Varying a nanobody against a DUF1829 protein

The target was a DUF1829 domain-containing protein from Eubacteriales: MAQLDIDFSKQYLEWLKQNIEQYQVRDSIFRITLPFLDRNNDCVEVYIVDNGDGTYQITDDGATINDLEFSGFDIETSERRKKILNSIIAAYGITRLDTNELVVKCTRDDLPLKKHMLAQCMVKVSDMFYLSKNTIQSVFLDDVQSFFDANDVRYVDNICLTGKSKLTTHYDFAIARSKKSAERFIKVVNNMDLNAARNIIFAWNDTKDMRQPEAKLYAFIQNTDKKISDDAIGALKEYEIKPALWSKKDSYISELIA

The starting binder was a nanobody: EVQLVESGGRLVRTGGSLRLSCAASGRSISDYSMGWFRQAPGKEREVVAAITSISGRPWHADFVKGRFTISRDNAKNTVYLQMNSLKPEDTAVYYCAARGLTAFSNDDIDYWGQGTQVTVSS

Predicted structure:
Amino acid sequence: MAQLDIDFSKQYLEWLKQNIEQYQVRDSIFRITLPFLDRNNDCVEVYIVDNGDGTYQITDDGATINDLEFSGFDIETSERRKKILNSIIAAYGITRLDTNELVVKCTRDDLPLKKHMLAQCMVKVSDMFYLSKNTIQSVFLDDVQSFFDANDVRYVDNICLTGKSKLTTHYDFAIARSKKSAERFIKVVNNMDLNAARNIIFAWNDTKDMRQPEAKLYAFIQNTDKKISDDAIGALKEYEIKPALWSKKDSYISELIA
Amino acid sequence: EVQLVESGGRLVRTGGSLRLSCAASGRSISDYSMGWFRQAPGKEREVVAAITSISGRPWHADFVKGRFTISRDNAKNTVYLQMNSLKPEDTAVYYCAARGLTAFSNDDIDYWGQGTQVTVSS
């Protein structure tokens, strides 16, 4: 009598294999996109550099720390923040360079472990942003997901697409095509400003060529406790991206469940 | 082997602007993270700005942020430092530096330039 053999570890490994992307940037440099998310809901990307002597360097090319500082989290003016950063990178065995690169040297044998440790370090450093404020972005994402669940919106979450630029974009939800409606992608945005709008527009135009012509993007925008720039909303509309305001969320249910 | 030659350092008045150039020869700088360091008399050499090799991401020290801008032109094998709103405190010898992709620590600078003097008068 055959017994059903369910291997949960094998299932997870196959999911990882399908959700990890490798791209050769130069002869000795490979970019690896991992299905781990930073505080912006963007996939973690690392670079592997083949040194040619049996050793490798793995780096984020400065993306993690520079993104924090660009977002207004000033590390260098606070001894507490510097101490926390140094503690995190030391715990994972990572080195910070003057360019704000996070790096680790390894051999081929320990490369998988070192890559994993760097990815964890990047997520933990990215999350330092929350040390200065509560976790408003993740709360709003949870609110949108709860709203979808309560209204029986049938979605798949955490979709990463590689665009024609070779850059990878994360979408929070996707809703499959039906007889009545095209495939729909959803990006949840807690802080909509002109920079966020520009990033979304680029990402959508970069990745939409990989989809059906009718595929649509909704930007769910938290607007109940803040004013949103008319210019940002107008820019999204100009590129046929639906600005779905949270204050009007009920008006979108019928098109999302179709 | 990479040789780095800085140029453009001179005497300039407070509030003035200056552009430093670092011409590289021997190898393409596209494989290097590039930086500018400075050393005032009696002081330790300090990093001013850096720019990464893979995606060209710039970084600037807090004491020059908003005033100085690092850039690179891989086709010309040259790194630049645009220095605006200069102050007497910016008076120093400025050095170009290259760090290979294989470098592990901040002290692993592969190549240094000879330096160019910048003097800012009151």

Numbering runs sequentially along each chain, not by an antibody scheme. All structures and binding effects here were computed rather than measured, and could be mistaken.

In the starting design, CDR2 surrounded target D61 with T52, S55 and R57, while I54 lay against target I29 and Y47. In CDR3, L101 covered target I29 and V49, F104 rested on target V104 and K105, and R99 and N106 engaged target D98. Each variant was made from the baseline, the best design up to that point.

1. R57W/S105V replaced an arginine that salt-bridged target D61 and a serine that grazed target L97. Predicted binding was about the same, and the baseline stayed. W57 lay across target G62, A63, N66 and D67, and its CDR2 neighbours gained hydrogen bonds, which may have offset the lost charge pair.

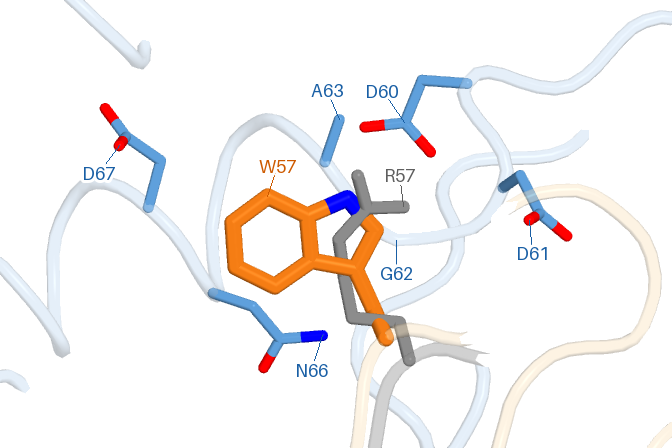
R57W near target D61, A63, N66 and D67, with the old side chain gray, the new one orange and target residues blue. Throughout, dashed lines are the polar contacts of just the one model drawn; a bond that most other predictions lack is treated as absent in the text.

2. P58A/S105D changed two residues that only brushed target N66 and L97, respectively. The variant matched the baseline in silico and was set aside. Both new side chains stayed at the margin, probably too far out to matter.

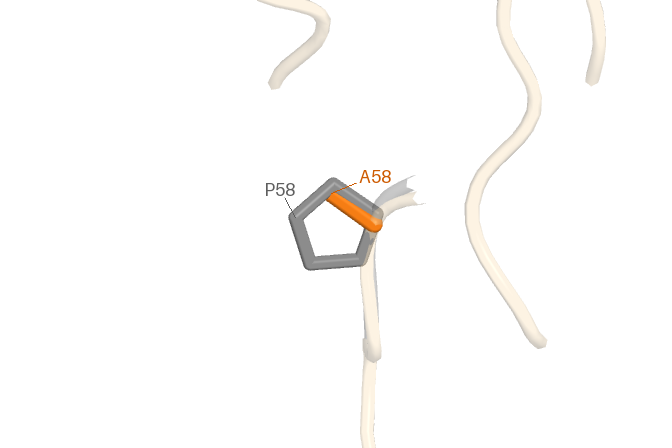
P58A, with no target residue near enough to draw.

3. S53E/F104Y altered a serine whose backbone bonded to target R26 and the ring resting on target V104 and K105. It was predicted to bind far worse, with no reliable pose. The longer, charged glutamate or the added hydroxyl might have been hard to accommodate.

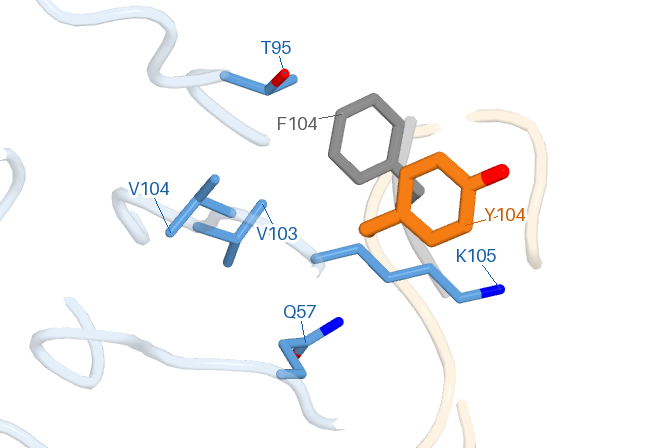
F104Y near target T95, V103, V104 and K105.

4. L101I/S105N replaced the leucine on target I29 and V49 and the serine near target L97. The prediction hardly moved, so the baseline remained. I101 kept both contacts and a backbone hydrogen bond to target Q57, suggesting that this hydrophobic patch accepted either shape. N105 stayed peripheral.

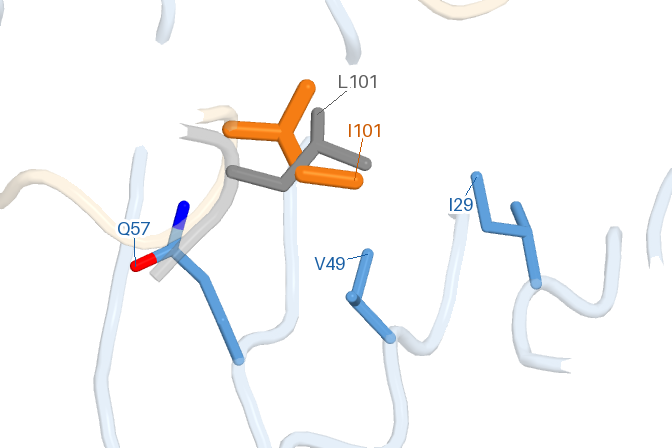
L101I beside target I29, V49 and Q57.

5. I54L/R99A changed the isoleucine against target I29, Y47 and D61 and the arginine paired with target D98. The variant underperformed badly in silico and could not be placed with confidence. Alanine cannot form a salt bridge, and leucine branches differently from isoleucine; either could have been responsible.

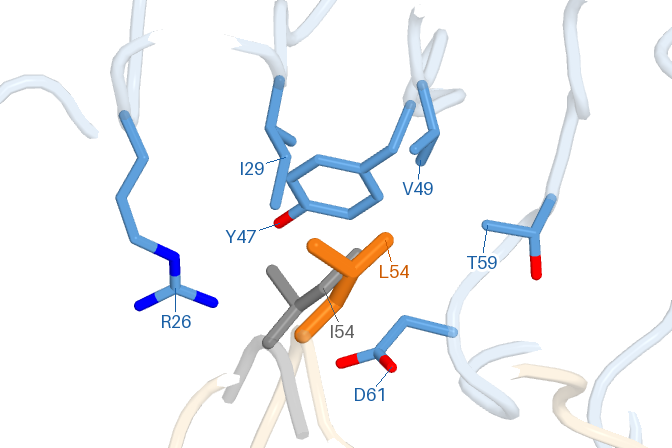
I54L laid onto the earlier design's pose, near target I29, Y47 and D61.

6. R57S/L101I replaced the arginine on target D61 and A63 and the leucine on target I29 and V49. Modelled binding was similar, and neither replacement was kept. S57 made little contact, while I101 preserved leucine's contacts. A new backbone bond from I54 to target D61 and wider packing by F104 may have compensated.

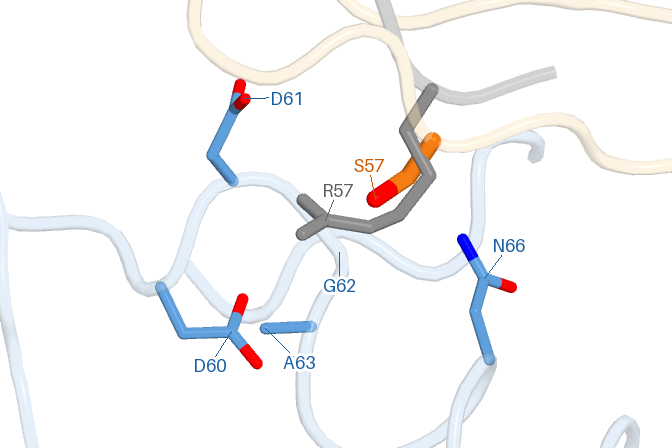
R57S near target D61, G62, A63 and N66.

7. T52K/I54N changed the threonine hydrogen-bonded to target D61 and the isoleucine on target I29 and Y47. Predicted binding fell sharply, and no dependable pose emerged. Lysine may have been too long despite the acidic surroundings, and polar asparagine may have suited the hydrophobic patch poorly.

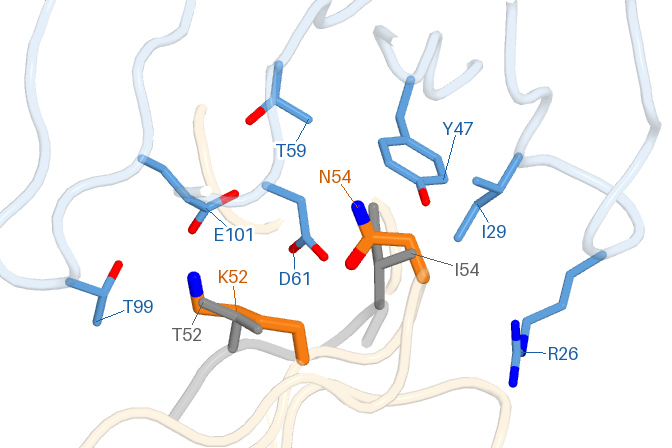
T52K/I54N among target I29, Y47, D61 and E101.

8. T52L/N106S replaced the threonine between target D61 and E101 and an asparagine bonded to both the backbone and side chain of target D98. The variant was predicted to bind worse, and its placement was uncertain. Leucine lacks a hydroxyl to offer target D61, a plausible cause that this pair could not isolate.

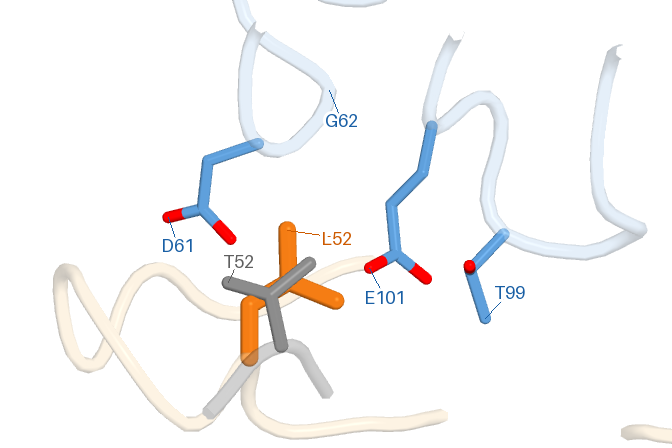
T52L near target D61 and E101.

9. S55T/T102S changed a serine hydrogen-bonded to target D61 and a threonine touching target N51. It outperformed the baseline in silico and took its place. T55 kept those bonds and added packing against target Y47, probably through its extra methyl group, while S102 hydrogen-bonded to target N51. Either replacement could have helped.

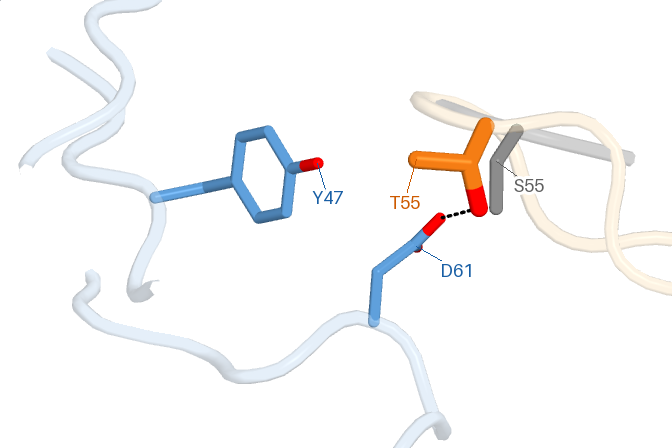
S55T beside target Y47 and D61.

10. S33N/S102G replaced one serine that by now only skimmed target E101 and another bonded to target N51. The variant was predicted to bind better, and both replacements were carried forward. N33 hydrogen-bonded to target E101, perhaps thanks to its longer reach, and S53 gained bonds to target R26. G102 made little contact, so the bond to target N51 appeared dispensable.

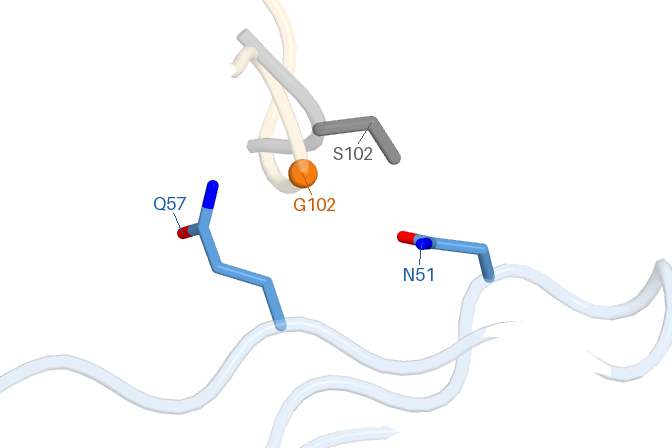
S102G near target N51 and Q57.

11. T52N/N106A changed residues that hydrogen-bonded to target D61 and D98, respectively. Computed binding was much poorer, without a trustworthy pose. Alanine has no side-chain hydrogen bonds, and asparagine holds its polar group farther out than threonine, so both attachments may have suffered.

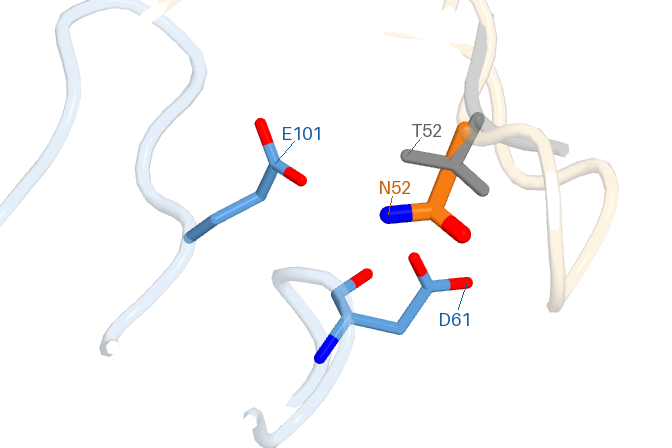
T52N laid onto the earlier design's pose, beside target D61 and E101.

12. T52Y/W59Q replaced the threonine at target D61 and E101 and the tryptophan lying on target T99. It fell far below the baseline in silico, and its contacts could not be assigned reliably. Tyrosine may have crowded a small site, while glutamine gave up a broad aromatic face.

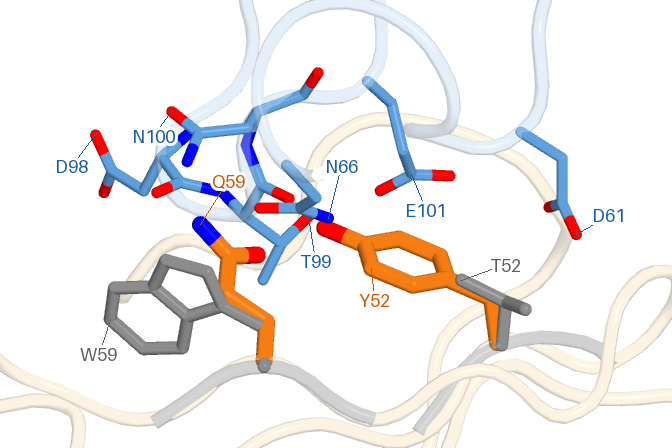
T52Y/W59Q laid onto the earlier design's pose, near target D61, T99, N100 and E101.

13. I54V/R99L changed the isoleucine on target I29 and Y47 and the arginine now paired with target E101. The variant was predicted to bind far worse and had no convincing pose. Reduced packing or the loss of a positive charge beside an acidic surface could explain this.

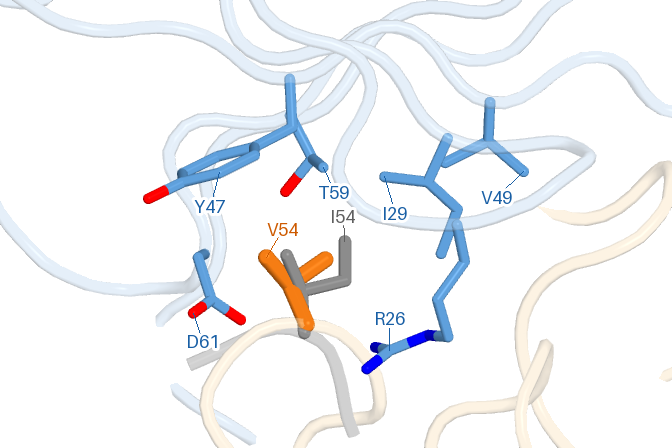
I54V near target I29, Y47 and D61.

14. S53G/P58T replaced a serine bonded twice to target R26 and a proline with no consistent contact. It drew level in silico, leaving the baseline in place. G53 kept the backbone bond, and S30 gained a bond to target R26, possibly making up for the missing hydroxyl. T58 only grazed target N66, and R57 lost several contacts.

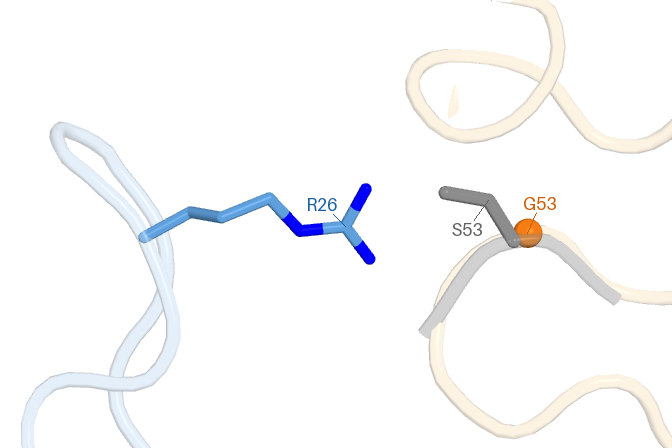
S53G beside target R26.

15. G102D/N106S changed a glycine at the edge of target V49, N51 and Q57 and the asparagine on target L97 and D98. Predicted binding improved, making this the baseline. D102 made little contact, and S106 still bonded to the backbone of target D98. R99 gained a salt bridge to target D98 and a hydrogen bond to target T99, so the benefit may have been indirect.

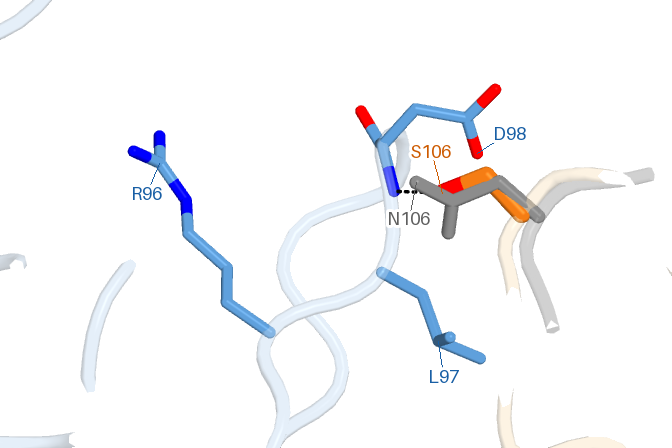
N106S near target R96, L97 and D98.

16. L101V/S106V replaced the leucine on target I29 and V49 and the serine bonded to target D98. The variant was predicted to bind about equally well and was not adopted. V101 kept target V49 but lost I29, and V106 lay against target D98 and T99. Extra packing by W59 and F104 may have balanced the loss of the R99 salt bridge to target D98.

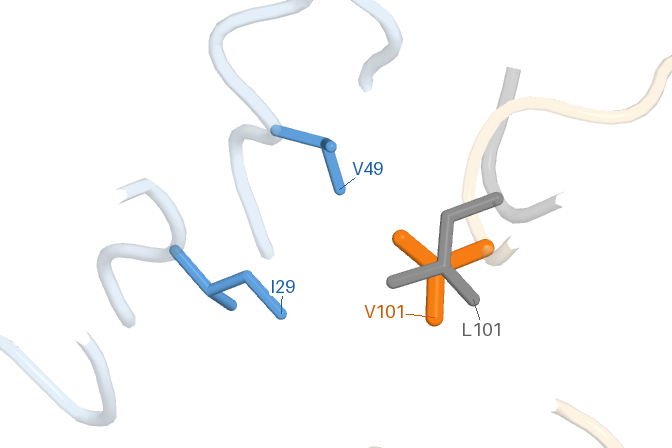
L101V beside target I29 and V49.

17. S30Y/W59Y changed a serine whose backbone bonded to target R26 and the tryptophan on target T99. It outperformed the baseline in silico, and both replacements were kept. Y30 retained the bond and also leaned on target R26, while Y59 covered target T99 and N100. Added packing at either site may have helped, although R99 lost its salt bridge to target E101.

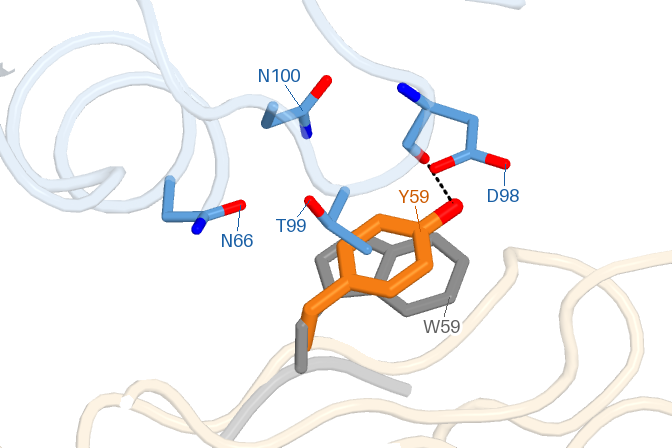
W59Y near target D98, T99 and N100.

The best design, S30Y/S33N/S55T/W59Y/T102D/N106S, had a confidently modelled interface and was predicted to bind far better than the start: EVQLVESGGRLVRTGGSLRLSCAASGRSIYDYNMGWFRQAPGKEREVVAAITSITGRPYHADFVKGRFTISRDNAKNTVYLQMNSLKPEDTAVYYCAARGLDAFSSDDIDYWGQGTQVTVSS

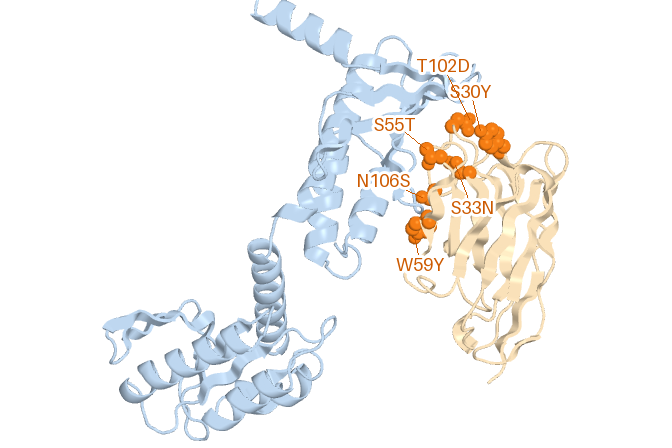
The final complex, with the target pale blue, the binder pale orange and side chains that differ from the start as orange spheres.

The predictions favored small hydroxyl-bearing residues, T52 and T55, around target D61, with I54 on target I29 and Y47. They also favored N33 at target E101, positive R99 and small S106 at target D98, and aromatic rings at binder positions 30, 59 and 104, facing target R26, T99 and V104. Binder position 101 accepted leucine, isoleucine or valine, and positions 57, 58, 102 and 105 tolerated varied chemistry. The predictions argued against enlarging T52, replacing I54 and R99 together, and S53E/F104Y. Because replacements always came in pairs, each single-position preference remained an inference.